Design review of a minibinder against the hydrogenase assembly chaperone HybE

The target was the [NiFe]-hydrogenase assembly chaperone HybE from Bradyrhizobium.

Target sequence: MTSFENFGVREDLADGARMECGICWMVYDPAEGDETARIAAGTAFAALPEDWRCPNCDAPKSKFMSIEHGAREQPPCRSVHADPSAWGEMLAAAYRDISDRTMRELPIFNDALSVEAIGFRAHEGGIVGVMVTPWFMNLVVAATNAASQSFPGPGSNLRLRFPSGDFEFTVGEVAAVGAIASCSLLSSMFGFKDMASARATAEAALAALMSPANHLVSYPDAPHIGSIDRRHFLRGVLAKWRA

Starting minibinder sequence: SEESKIRILKIAGMLMYYKSNSQLAHKAYQLALAGRYEEAKKVGKELLEKEENPEVRKLIRELIKEIEKQ

Folding the sequences together gives this model.
């Protein structure tokens, strides 16, 4: 009889649960431990000393929050058969509707920009590309066809592998499109004065995503790298390419 | 309550903007976009327990309050 196997795993109760600092958003990953406090890899967050503090901002242990989703995960999708560019344009149309109905009037909306799908292409049984909008730039992954139903429910985490490393995605659902997985590249678009610069940045992000990490960050014993650290790494590369 | 649904998404979007490095803030946004409001509220309460910035706390409370109107 199975009671705790691979369905509905209680990630927020598991020894491997990752915890996010509520002050600086540094992620404690039990698989990596905390070298600065001499915490061995494999140490559950609950097992950390009561006086353990965030290695980035010195916040107390009590300020950390679980970032693991709770249930109903399914594996990533099967083989892709749809045209990735056409799928990306369908998603862009859905975001244009959201832009017009909801986000246009907010102070976070950059009027110089529009919605554009950038570089959507097949990748390992799915589609990957960048969605540029006036209020965010996101890396987006989807399975084409019925395989999109195999994503875990909205709000769930997916860890996906690319040549540059592993990235944490959050599952969402967009009306008329279905399930997607998104990884935030930029949550403020005010650094861009026009779509040409935003597009160039999105293309540079995709290029960086698909490049092995051997030239940007390479150490003999790789340092602690959490999911938020990898998003910060990409944002650093994006800042270099943003002119 | 279509107006309320629009307000929920606006507030969640602003929270994601101010907490750009927070996976929980992005989770709340994706849940709101999907119409999963009770789950978005749970994430909002988790965020509120740890958040110290008064302006961000105000946004989180507004999100929770607007969802509770559903």
């Amino acid at each position: 009889m199975t009671s705790f196997e691979n369905f509905g795993v209680r990630e927020d109760l598991a020894d491997g649960a990752r915890m996010e600092c509520g002050i600086c958003w540094m992620v404690y990953d039990p698989a990596e431990g905390d070298e600065t406090a001499r915490i061995a890899a494999g140490t559950a967050f609950a097992a950390l000393p009561e006086d353990w503090r965030c290695p980035n901002c010195d916040a107390p242990k009590s300020k950390f929050m679980s970032i693991e989703h709770g249930a109903r995960e399914q594996p990533p999708c099967r083989s892709v058969h749809a045209d990735p560019s056409a799928w990306g344009e369908m998603l862009a149309a859905a975001y244009r509707d959201i832009s017009d109905r909801t986000m246009r009037e907010l102070p976070i909306f950059n009027d110089a920009l529009s919605v554009e799908a950038i570089g959507f292409r097949a990748h390992e049984g799915g589609i990957v590309g960048v969605m540029v909008t006036p209020w965010f730039m996101n890396l987006v992954v989807a399975a084409t066809n019925a395989a999109s139903q195999s994503f875990p429910g909205p709000g769930s985490n997916l860890r996906l592998r690319f040549p540059s490393g592993d990235f944490e995605f959050t599952v969402g659902e967009v009306a008329a499109v279905g399930a997607i997985a998104s990884c935030s590249l930029l949550s403020s678009m005010f650094g861009f004065k026009d779509m040409a610069s935003a597009r160039a940045t999105a293309e540079a992000a995709l290029a960086a995503l698909m490049s092995p990490a051997n030239h940007l960050v390479s150490y003999p014993d790789a340092p602690h790298i959490g999911s938020i650290d990898r998003r910060h790494f990409l944002r650093g590369v994006l800042a270099k390419w943003r002119a | 309550s279509e107006e309320s649904k629009i307000r929920i998404l606006k507030i969640a979007g602003m929270l994601m903007y101010y907490k750009s490095n927070s996976q929980l803030a992005h989770k709340a946004y994706q849940l709101a976009l999907a119409g999963r409001y009770e789950e978005a509220k749970k994430v909002g309460k988790e965020l509120l327990e740890k958040e110290e910035n008064p302006e961000v706390r105000k946004l989180i409370r507004e999100l929770i309050k607007e969802i509770e109107k559903q």

All structures described here were computed models of the target with the binder, so every binding outcome is a prediction rather than a measurement.

The first variant, Y29A, was expected to be a much weaker binder than the starting design, which served as the initial template. Tyr29, in the binder's second helix, had formed a hydrogen bond with the target's Trp135. Alanine removed both the hydroxyl group and the aromatic ring, and the variant could not be placed reliably on the target. The tyrosine may therefore have helped anchor this helix, although the replacement could not separate the value of its hydrogen bond from that of its bulk.

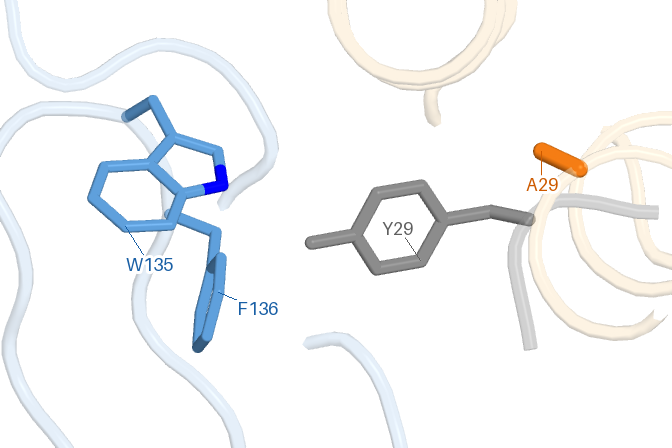
Y29A laid onto the template's pose near the target's Trp135 and Phe136, with the old side chain in gray, the new one in orange and target residues in blue. Each close-up shows one of several predicted models, with close polar atoms joined by dashes; only those that persist from model to model count as bonds in the text.

M14V was predicted to diminish binding. From the binder's first helix, Met14 had stretched across the target loop residues Leu106, Pro107 and Ile108, whereas valine reached only Leu106. Both side chains are nonpolar, so the likely problem was shape: a short, branched residue could not cover the greasy patch that a long, flexible methionine had spanned. Met14 was kept.

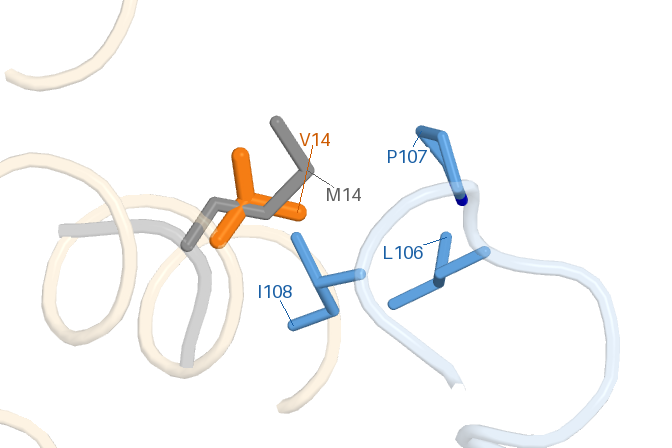
M14V beside the target's Leu106, Pro107 and Ile108.

With Y17F, the modelled interaction stayed about the same. Tyr17, a turn further along the first helix, had rested against the target's Ile108 and Ser188. Phenylalanine kept those contacts and also touched Phe190, while the binder's Ser20 gained a backbone hydrogen bond with the target's Ser187. These additions brought no net advantage, but the tyrosine hydroxyl appeared dispensable as long as the ring remained. The template was left unchanged.

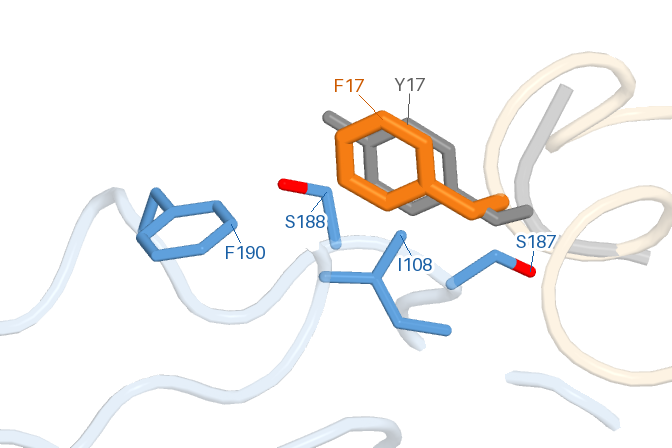
Y17F among the target's Ile108, Ser187, Ser188 and Phe190.

E52A was predicted to leave the stability of the complex essentially unchanged. Glu52, in a binder loop, had lain against the target's Ile23 and formed a salt bridge with its Lys63. Alanine made no lasting contact, and elsewhere the binder's Leu33 picked up the target's Tyr95. Salt bridges exposed to water often contribute little because both charges are already well solvated, which may explain why this one could be spared. The replacement was not adopted.

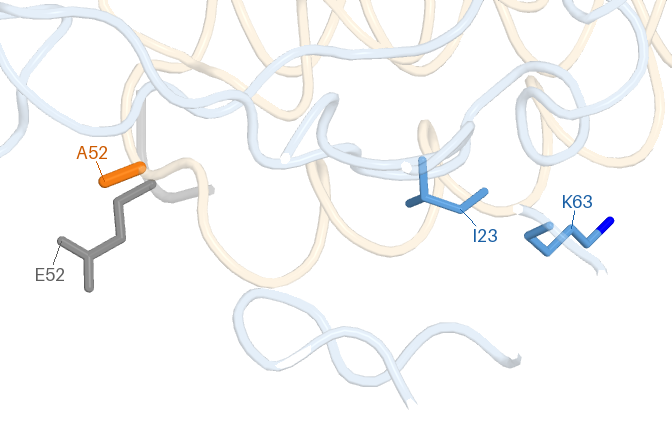
E52A with the target's Ile23 and Lys63.

The A34G variant was expected to bind about as well as the template. Ala34, near the end of the binder's second helix, had sat against the target's Pro154 and Glu173, while glycine only grazed Glu173. Elsewhere, the binder's Met16 met the target's Phe136, its Gln23 met Arg231, and its Lys27 formed a hydrogen bond to the backbone of Gly155, while its Gln30 lost touch with Gly172. Either the alanine methyl group contributed little or these adjustments made up for it. Alanine stayed in the template.

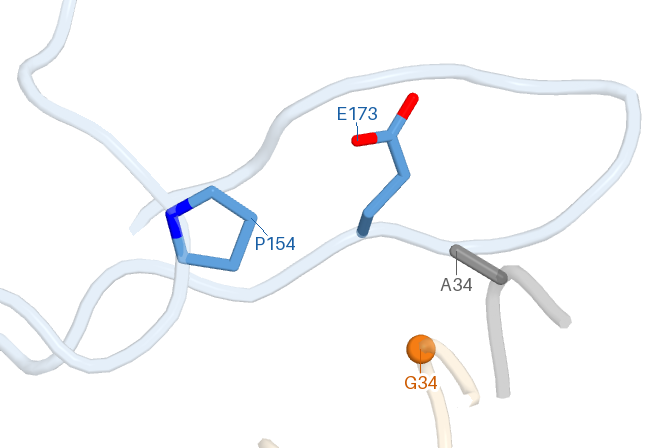
A34G next to the target's Pro154 and Glu173.

Y17I was predicted to destabilize the complex severely. The template's Tyr17 had packed against the target's Ile108 and Ser188, but with isoleucine the model settled on no trustworthy binding arrangement. Since phenylalanine had been tolerated here, nonpolar character alone was evidently not enough. The site probably needed the reach and flat face of an aromatic ring, which a side chain branching close to the backbone could not provide.

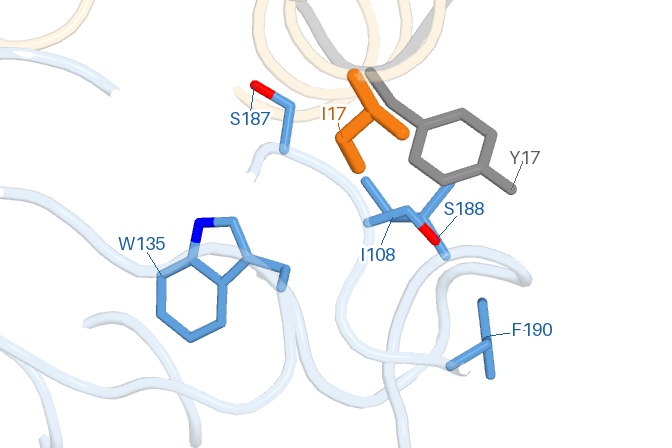
Y17I laid onto the template's pose, with the target's Ile108, Trp135, Ser187, Ser188 and Phe190.

A34S made no appreciable difference to predicted binding. Serine preserved the alanine's contacts with the target's Pro154 and Glu173 and added a hydrogen bond to the Glu173 backbone. As with glycine, the binder's Met16 and Gln23 gained contacts with Phe136 and Arg231, and its Gln30 left Gly172. The new hydrogen bond may only have repaid the cost of taking a hydroxyl group out of water. Serine fitted, but it was not carried forward.

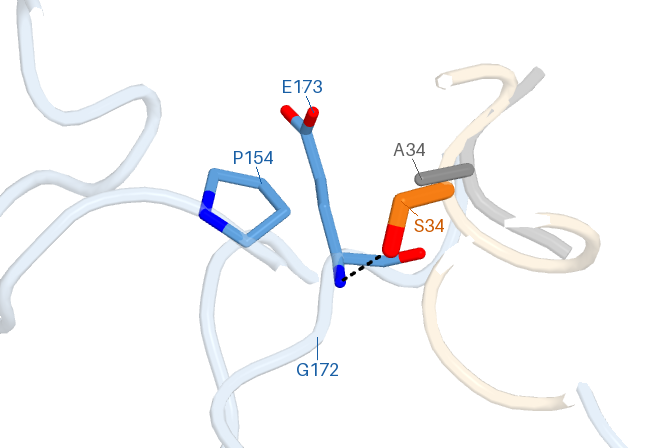
A34S alongside the target's Pro154, Gly172 and Glu173.

The modelled interaction became far weaker with A34N. Where alanine had fitted against the target's Pro154 and Glu173, asparagine left the binder without a dependable pose. Glycine, alanine and serine had all performed alike, which suggested a limit on size more than a dislike of polarity. The helix probably approached the target too closely here to make room for an amide side chain.

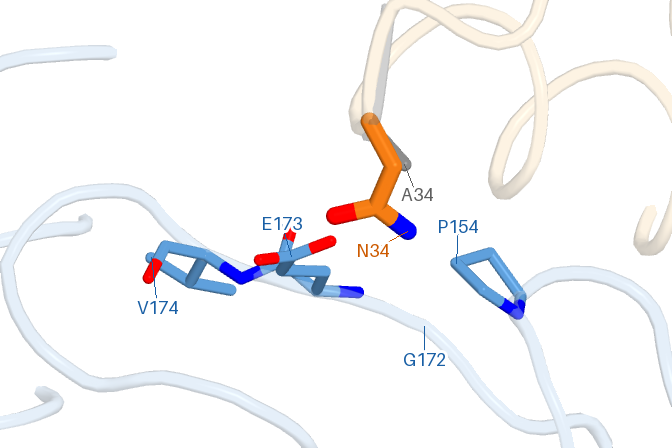
A34N laid onto the template's pose near the target's Pro154, Gly172, Glu173 and Val174.

S20Q was predicted to boost binding greatly. Ser20, in the loop joining the binder's first two helices, had only brushed the target's Ser187 and Arg235. The longer glutamine settled against Ser187, plausibly filling space that serine had left open beside a polar part of the surface. The binder's His26 also gained contact with the target's Thr170, its Met16 with Phe136 and its Gln23 with Arg231, while its Gln30 lost Gly172. The changes at Met16, Gln23 and Gln30 had also occurred with A34G and A34S without benefit, so the contacts of Gln20 and His26 were the likelier sources of the gain. This variant became the template.

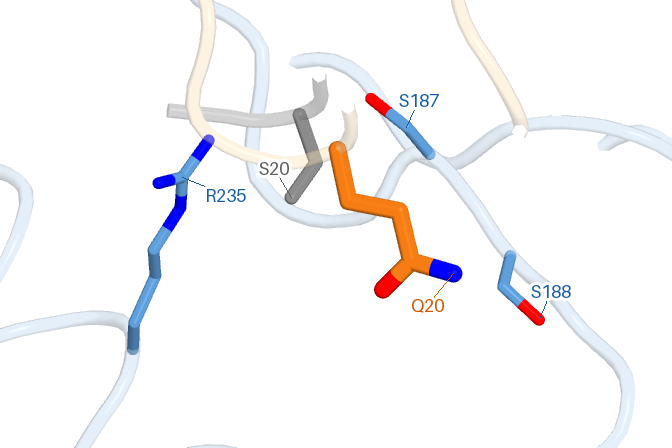
S20Q near the target's Ser187, Ser188 and Arg235.

Compared with that new template, L33F was expected to be a far weaker binder. Leu33, in the binder's second helix, had been touching the target's Tyr95. Phenylalanine reached Ile98 and Val174 as well, and the binder's His26 and Gln30 each formed a hydrogen bond with the target's Ser182. These added contacts did not account for the result. The larger, rigid ring may have strained the fit, but the safer lesson was that more contact need not mean better predicted binding. Leucine was retained.

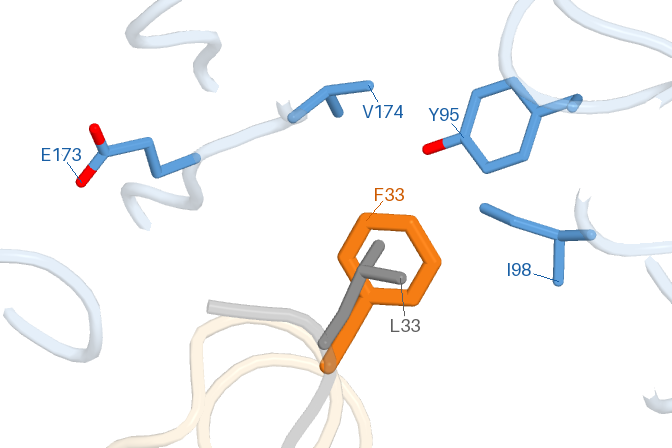
L33F among the target's Tyr95, Ile98, Glu173 and Val174.

Y29M was predicted to diminish binding sharply. The hydrogen bond from the binder's Tyr29 to the target's Trp135 had no counterpart in this variant, for which no convincing docked arrangement emerged. Methionine offered much more nonpolar bulk than alanine had, yet it too failed to stand in for tyrosine. The position therefore seemed to need the ring, the hydroxyl or both; phenylalanine, which could have distinguished them, was not tried.

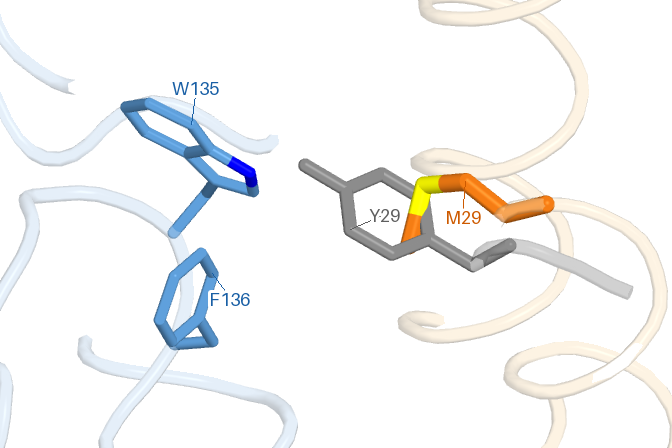
Y29M laid onto the template's pose beside the target's Trp135 and Phe136.

For N21I, the prediction was a strongly destabilized complex. Asn21, next to Gln20 in the binder's connecting loop, had been hydrogen-bonded to the target's Arg235. Isoleucine still touched that arginine but offered no side-chain acceptor for its charged group. The binder's Gln20 also lost its contact with Ser187, and new hydrogen bonds from His26 and Gln30 to the target's Ser182 did not compensate. The branched residue may have both removed a polar partner and disturbed the shape of the loop.

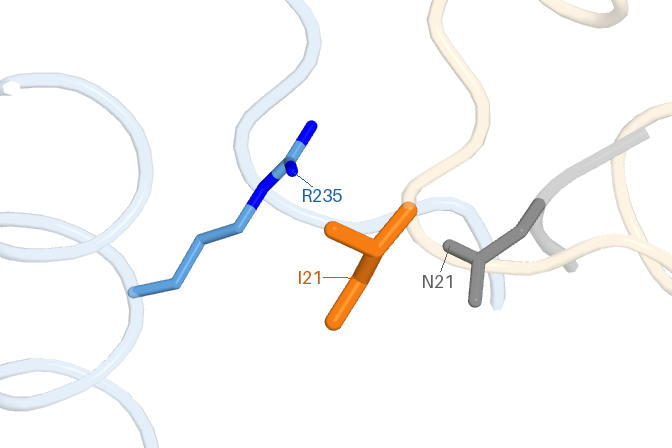
N21I with the target's Arg235.

N21S also made the modelled interaction weaker, though less drastically. Serine held no persistent contact with the target, so the hydrogen bond from Asn21 to Arg235 was gone, and the binder's Gln23 came away from the target's Arg231. Although polar, serine was probably too short to reach the arginine. Together, the replacements at this position suggested that asparagine supplied both the length and the hydrogen-bonding chemistry required, and it remained in the template.

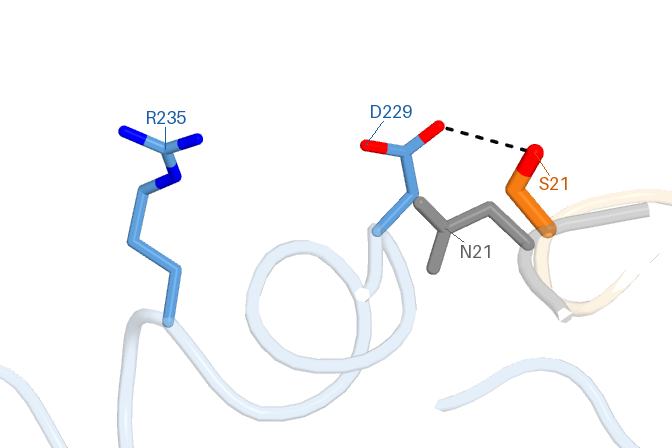
N21S near the target's Asp229 and Arg235.

The R36L variant was expected to be a weaker binder. Arg36, in the loop after the binder's second helix, had lain against the target's Pro154. Leucine touched both Pro154 and Gly155, but the binder as a whole shifted. Its Tyr17 gained the target's Pro107, its Gln20 gained Ile108, and its His26 formed a hydrogen bond with Ser184. Meanwhile, in the first helix, Leu9 parted from the target's Thr102, Lys10 from Glu105 and Met14 from Ile108. The extra local packing seemed to have come at the expense of the first helix's fit, and arginine was kept.

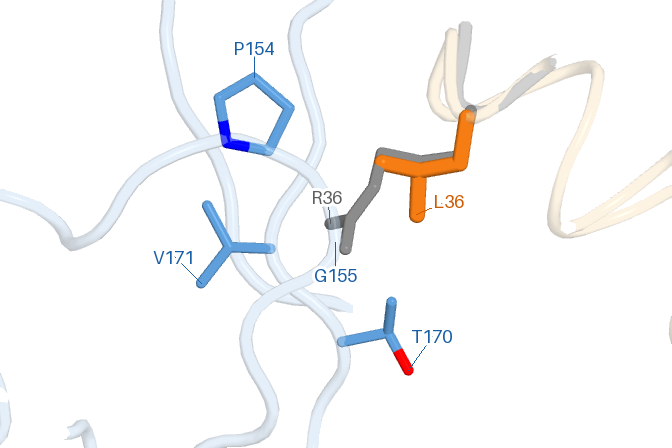
R36L near the target's Pro154, Gly155, Thr170 and Val171, with the template binder laid onto the variant's pose.

L9S was predicted to stabilize the complex. Leu9, in the binder's first helix, had pressed against the target's Thr102, whereas serine only skimmed Thr102 and Met103. In the second helix, the binder's Tyr29 gained packing against the target's Phe136, and its His26 formed a hydrogen bond with Ser182. Trimming the leucine may have let the binder seat itself better around Tyr29, though the local contacts alone did not explain the gain. The Ser182 bond was unlikely to be sufficient, since it had also appeared with L33F and N21I. This replacement was carried forward.

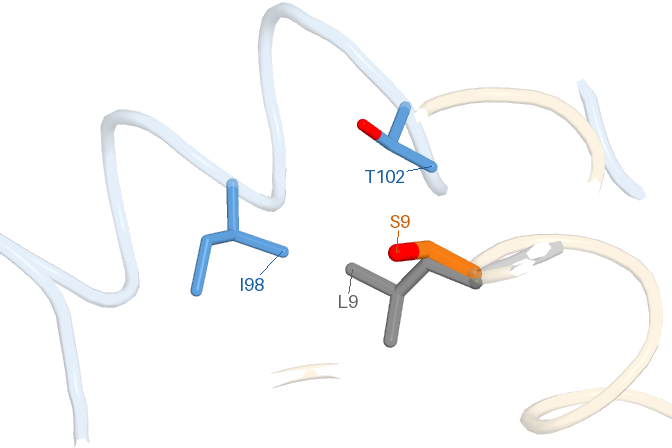
L9S beside the target's Ile98 and Thr102.

The best design overall was thus L9S+S20Q, which was expected to be a much stronger binder than the starting design and had a confidently modelled interface.

Final minibinder sequence: SEESKIRISKIAGMLMYYKQNSQLAHKAYQLALAGRYEEAKKVGKELLEKEENPEVRKLIRELIKEIEKQ

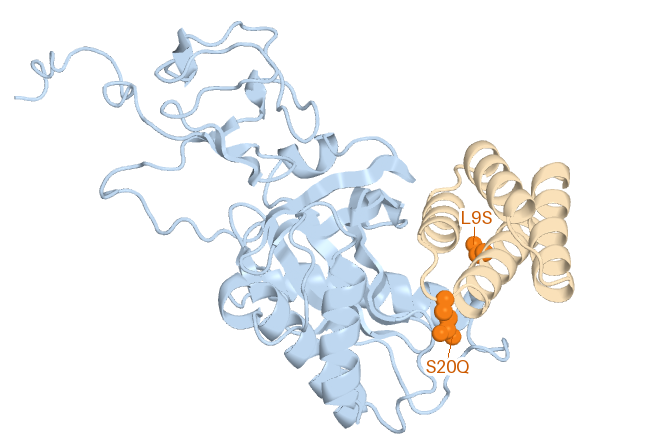
The whole final complex, with the target in pale blue, the binder in pale orange and the side chains changed by L9S+S20Q as orange spheres.

Taken together, the predictions favored a binder that engaged HybE through its first two helices and the loop between them. The first helix needed a long nonpolar side chain at position 14 for the target's Leu106 and Ile108, and an aromatic ring at 17 for Ile108, Ser188 and Phe190, while serine was preferred to leucine at 9, near Thr102. The binder's Ile6 and Lys10 also contacted this region, the latter through a salt bridge with the target's Glu105, but neither was varied. The loop did best with glutamine at 20 against the target's Ser187 and asparagine at 21 bonded to Arg235. The second helix called for tyrosine at 29 against the target's Trp135 and Phe136, leucine over phenylalanine at 33, and a small residue at 34 facing Pro154 and Glu173, followed by arginine rather than leucine at 36.

The models argued against shortening the binder's Met14, giving up the aromatic residues at 17 or 29, removing the amide at 21, or adding bulk at 33 or 34. The salt bridge from the binder's Glu52 appeared expendable, and extra contacts alone were a poor guide to which replacements the predictions would favor.